# Fitting a nanobody to the helical face of CopZ

A protein surface of alanine, valine and proline, bordered by polar and basic residues, poses a chemical problem: a binder has to bury small hydrophobic groups while leaving nearby charges paired or in water. The target here, the copper chaperone CopZ from Cytophagales, presents such a surface, mostly on helices.

Target sequence: MNTILTDILIFKTNILEADIPAIAVVLNAESRITRWSVDCGDIDCVLRIEAQQIATTDVIRLVRKAGFHCEELPD

Starting nanobody: QLQLVESGGGLVQAGGSMRLSCAASGSISDYLMGWHRQAPGKQRELVAAIYSDLTGYDDSVKGRFTISRDNTKNTVYLQMNSLKVEDTAVYYCARLDGEDGHYDYWGQGTQVTVSS

Numbering runs sequentially along each chain, not by an antibody scheme. At the start, binder Leu46, Ala49, Tyr51 and Leu54 cover the target stretch from Pro21 to Ala29. Binder Leu32 and Tyr51 bridge from there to target Ala66 and Lys65, while binder Leu96 and Glu99 meet the stretch from Arg61 to Gly67.

All structures and effects described come from a prediction model, not from measurement, and real binding may differ. Each step makes a change in the template, the best binder so far, and only improvements carry forward.

## 1. Tyrosine in place of Gly98

Gly98, in the binder's CDR3 loop, grazes target Arg64 and Lys65. The tyrosine change is predicted to be neutral for binding. Tyr98 rests against target Arg64 and Gly67 and forms a backbone-to-backbone hydrogen bond with Arg64, so added contacts need not bring a gain.

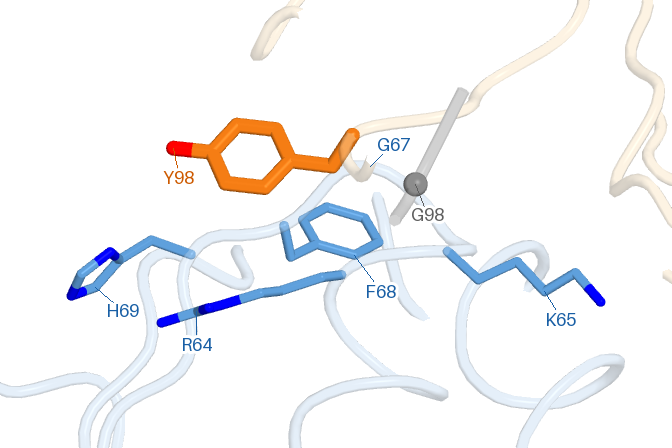
Tyrosine (orange) in place of Gly98 (gray), with target residues including Arg64, Lys65 and Gly67 in blue. These views use one predicted model apiece and draw its polar contacts as dashes; a bond that most other predictions lack is treated as absent in the text.

## 2. Valine in place of Tyr51

In CDR2, Tyr51 lies across target Val25, Val26, Ala29 and Lys65, and hydrogen-bonds to that lysine. Should the binder carry valine here, its affinity is expected to fall. The model finds no reliable placement for this variant, probably because valine is too short to span the patch.

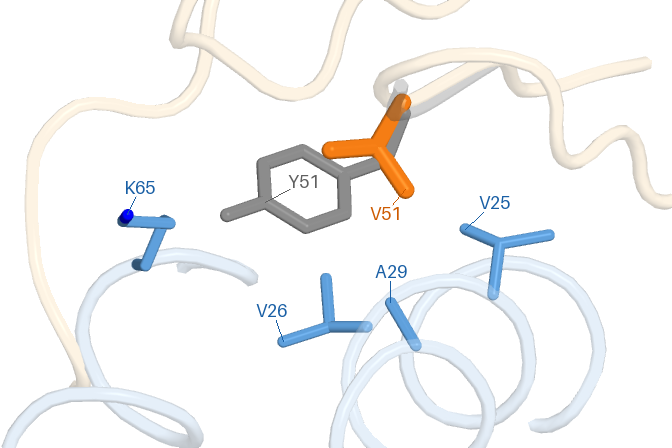
Valine in place of Tyr51, overlaid on the template's pose, with target Val25, Val26, Ala29 and Lys65.

## 3. Glutamine in place of Thr55

Thr55 of CDR2 brushes target Val25. The computed binding outcome for glutamine, relative to the template, is a gain, and Gln55 carries forward. Its contact with Val25 is just as faint, so the contacts leave the benefit unexplained.

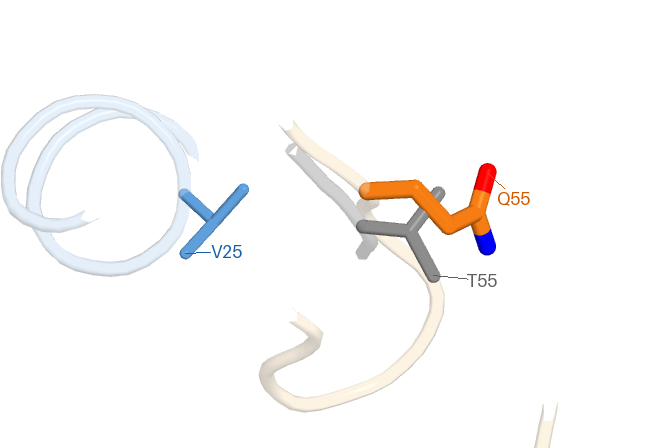
Glutamine in place of Thr55, with target Val25.

## 4. Tyrosine in place of Gly56

Gly56, also in CDR2, lightly touches target Pro21 and Val25. In the model, the tyrosine mutant looks like a large step backward. No dependable bound arrangement emerges, which suggests that the target helix passes too close to admit a ring.

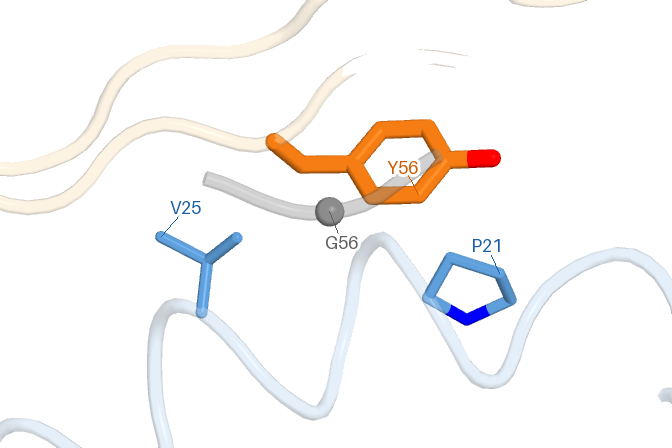
Tyrosine in place of Gly56, with target Pro21 and Val25.

## 5. Tyrosine in place of His102

His102 in CDR3 has no consistent contact with the target. Checked in silico, tyrosine here looks like a wash. It finds no lasting partner either, as might be expected outside the interface.

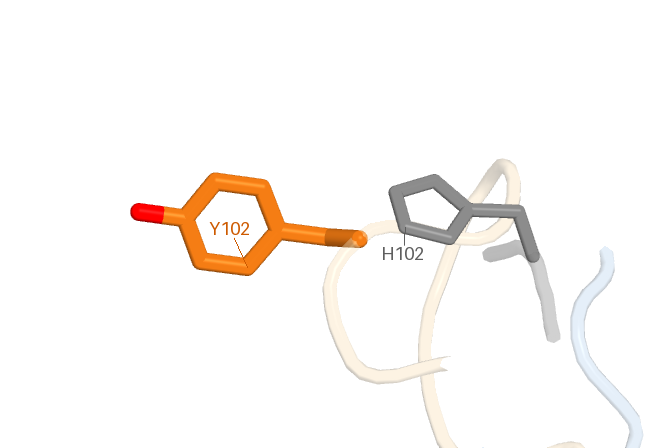
Tyrosine in place of His102, with the template overlaid on the new pose and no target residue near enough to draw.

## 6. Tryptophan in place of Leu32

Leu32 of CDR1 nestles against target Val26 and Ala66. The prediction makes tryptophan a loser for binding by a wide margin. The binder's placement becomes uncertain, and the likely cause is an indole too bulky for the space that leucine fills.

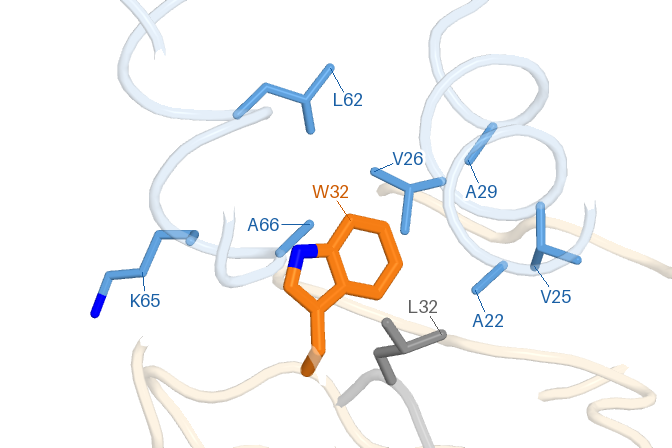
Tryptophan in place of Leu32, with target residues including Val25, Val26, Lys65 and Ala66.

## 7. Glycine in place of Ala49

Ala49 in CDR2 sits against target Ala22. The glycine change is predicted to hurt binding severely. No convincing complex results. Losing the methyl group may leave a gap at the interface, and glycine may also loosen the backbone.

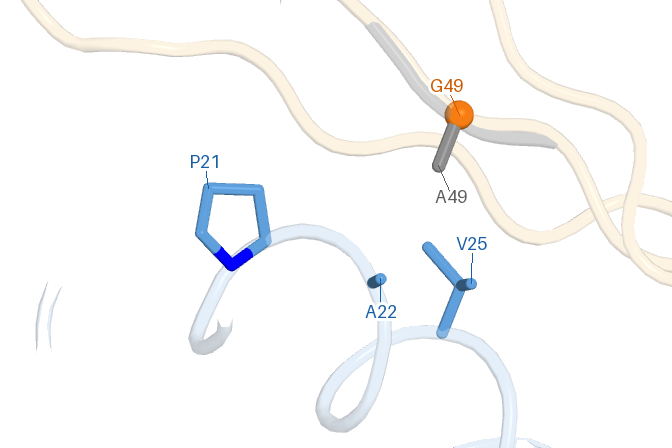
Glycine in place of Ala49, overlaid on the template's pose, with target Pro21, Ala22 and Val25.

## 8. Tryptophan in place of Tyr57

Tyr57 of CDR2 only skims target Pro21. With tryptophan here, the binder's modelled affinity falls. The larger ring makes the same marginal contact, which offers no clear reason for the loss.

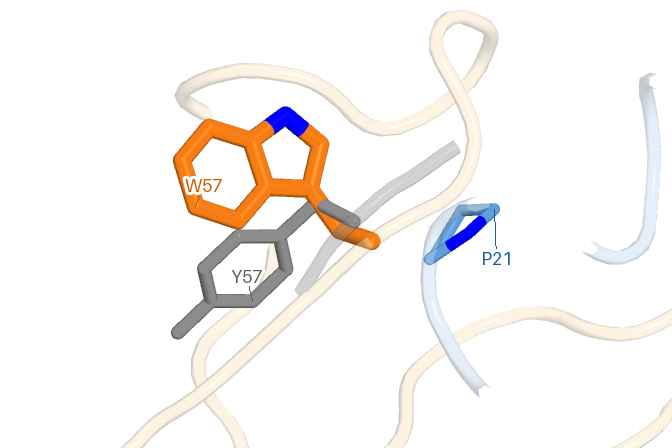
Tryptophan in place of Tyr57, with target Pro21.

## 9. Tyrosine in place of Ile50

Ile50 in CDR2 has a glancing contact with target Val25. Against the template, the predicted outcome for tyrosine is a gain in binding, and Tyr50 joins Gln55. It too hardly reaches Val25, so the effect may be indirect, perhaps through the shape of CDR2.

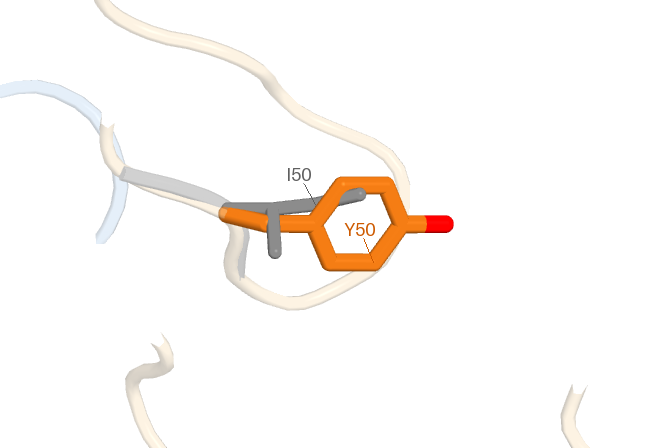
Tyrosine in place of Ile50, with no target residue near enough to draw.

## 10. Aspartate in place of Glu99

In the current template, Glu99 of CDR3 just reaches target Arg64 and Lys65. As modelled, the aspartate mutant looks like a wash. Asp99 keeps only a faint touch on Arg64. With the negative charge preserved, side-chain length seems to matter little here.

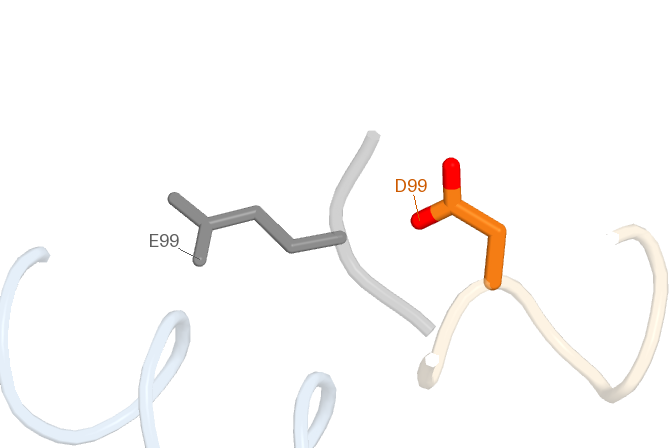
Aspartate in place of Glu99, with the template overlaid on the new pose and no target residue in range.

## 11. Threonine in place of Gly56

Threonine adds a modest, branched side chain where binder Gly56 grazes target Pro21 and Val25. Checked computationally, it looks like a major downgrade. As with tyrosine, the model cannot settle on a complex, suggesting very little room for any side chain, or a backbone shape that needs glycine.

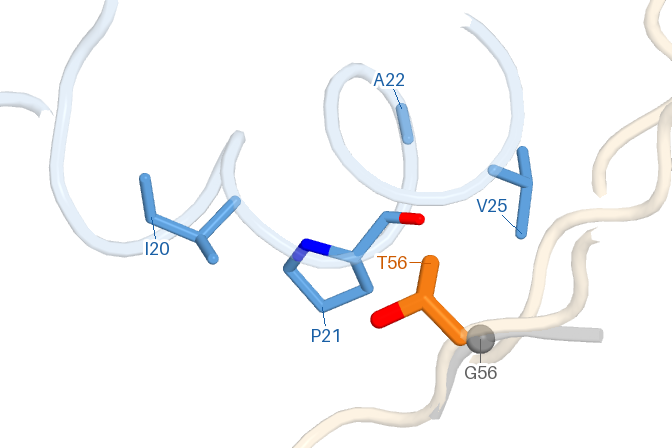
Threonine in place of Gly56, overlaid on the template's pose, with target Ile20, Pro21, Ala22 and Val25.

## 12. Arginine in place of Ala49

Arginine brings length and positive charge where binder Ala49 meets target Ala22. The model calls it a heavy loser for binding. The variant has no trustworthy docking position, plausibly because a large charged group cannot fit this tight nonpolar spot. Together with the glycine result, this points to a methyl-sized space.

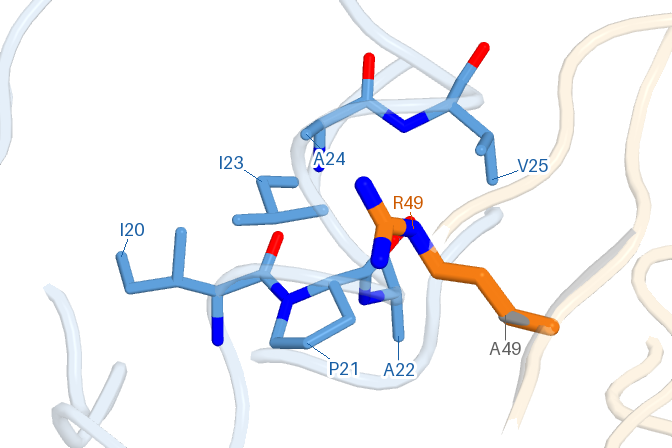
Arginine in place of Ala49, overlaid on the template's pose, with target Ile20 through Val25.

## 13. Asparagine in place of Asp30

Asp30 in CDR1 makes marginal contact with target Lys65. The asparagine change is computed to be neutral for binding. Asn30 keeps that light touch without the charge, which argues against an important salt bridge.

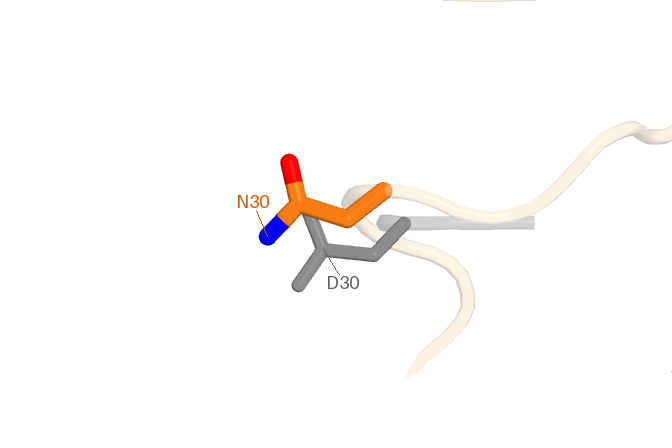
Asparagine in place of Asp30, with no target residue close enough to show.

## 14. Valine in place of Leu96

Leu96 of CDR3 now only brushes target Lys65 and Ala66. Should the binder carry valine, its affinity is predicted to rise, so Val96 enters the template. It sits more firmly against Ala66, perhaps because a compact side chain lets the loop settle closer.

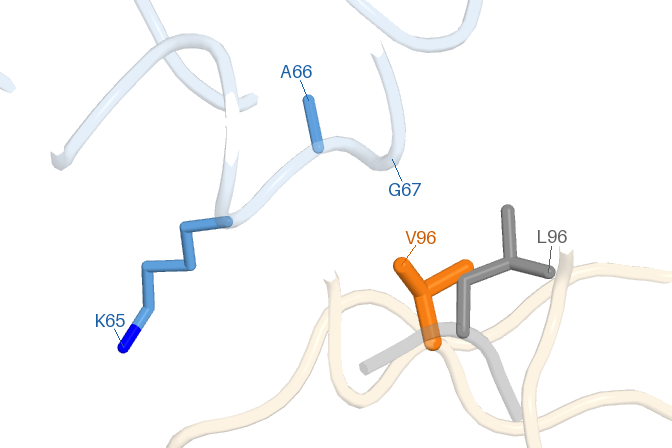
Valine in place of Leu96, with target Lys65, Ala66 and Gly67.

## 15. Tryptophan in place of Val96

Binder Val96 rests on target Ala66. The modelled binding outcome for tryptophan, compared with the template, is a large loss. Trp96 still lies against Ala66, so contacts alone do not explain it. The order of valine, then leucine, then tryptophan suggests that bulk is costly here.

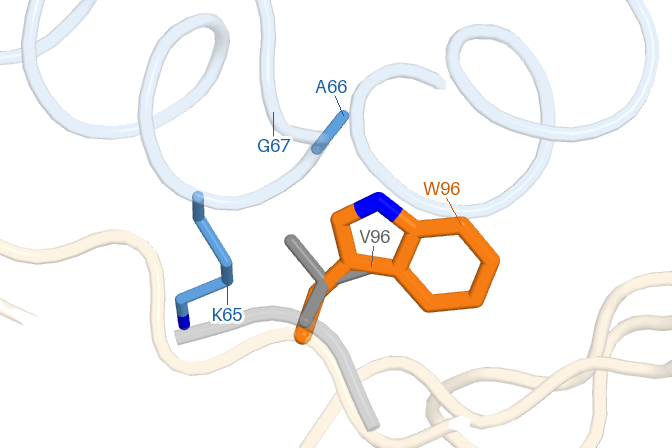
Tryptophan in place of Val96, with target Lys65, Ala66 and Gly67.

## 16. Phenylalanine in place of Tyr51

Binder Tyr51 still covers target Val25, Val26, Ala29 and Lys65, though this template lacks the earlier hydrogen bond. In the prediction, the phenylalanine mutant looks about even, and tyrosine stays. Phe51 covers the same residues, implying that the ring matters more than the hydroxyl.

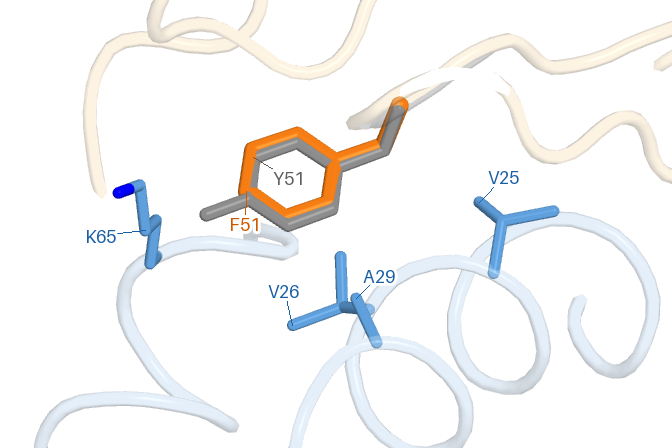
Phenylalanine in place of Tyr51, with target Val25, Val26, Ala29 and Lys65.

## 17. Tryptophan in place of Tyr51

Tryptophan puts a fused ring system where binder Tyr51 spans target Val25, Val26, Ala29 and Lys65. In silico, it looks like a steep downgrade. Trp51 keeps the other partners but loses Ala29, and binder Leu32 loses its packing against target Val26. The wider ring probably disturbs the fit of its neighbor.

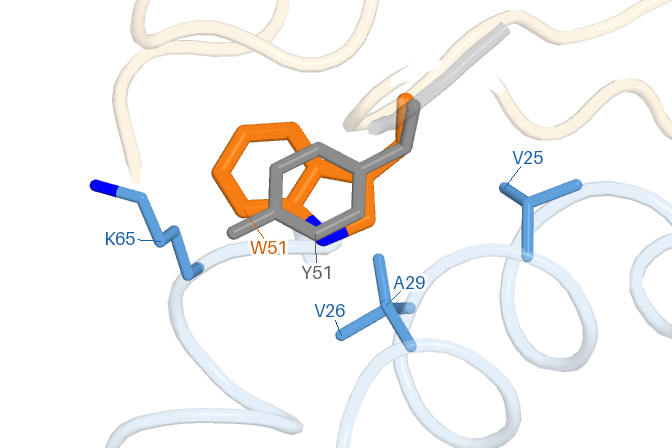
Tryptophan in place of Tyr51, with target Val25, Val26, Ala29 and Lys65.

## What the predictions favor

The best design in the series carries Tyr50, Gln55 and Val96, and is predicted to bind far better than the start.

Final sequence: QLQLVESGGGLVQAGGSMRLSCAASGSISDYLMGWHRQAPGKQRELVAAYYSDLQGYDDSVKGRFTISRDNTKNTVYLQMNSLKVEDTAVYYCARVDGEDGHYDYWGQGTQVTVSS

Its interface is modelled with confidence and includes a backbone-to-backbone hydrogen bond between binder Gly101 and target Gly67.

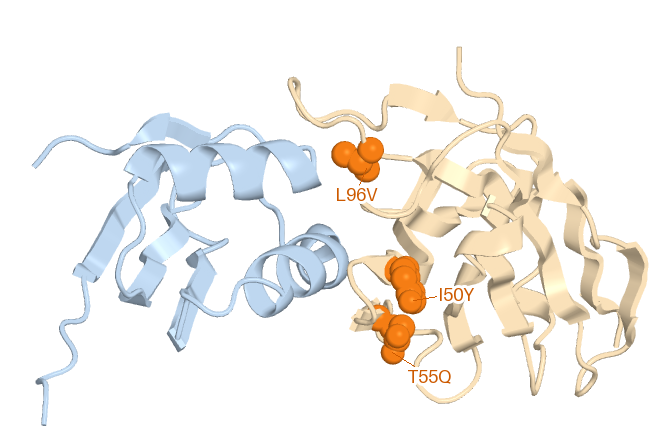
The final complex, with the target pale blue, the binder pale orange, and binder Tyr50, Gln55 and Val96 as orange spheres.

The predictions favor a closely fitted hydrophobic surface on the binder. Position 51 suits tyrosine or phenylalanine, lying across target Val25, Val26, Ala29 and Lys65. Leucine at 32 bridges target Val26 and Ala66, alanine at 49 meets target Ala22, and compact valine at 96 fits against target Ala66. Position 56 does best as glycine. Binder Leu46 and Leu54 complete the packing, though neither is varied here.

In the binder's CDR2, Tyr50 and Gln55 are also favored, without new contacts to explain why, while the changes tried at 30, 98, 99 and 102 make little difference. The predictions argue against tryptophan at binder positions 32, 51, 57 and 96, added side chains at 56, arginine at 49, and trimming Ala49 to glycine or Tyr51 to valine. On this face of CopZ, matching side-chain size appears to count for more than adding hydrophobic bulk.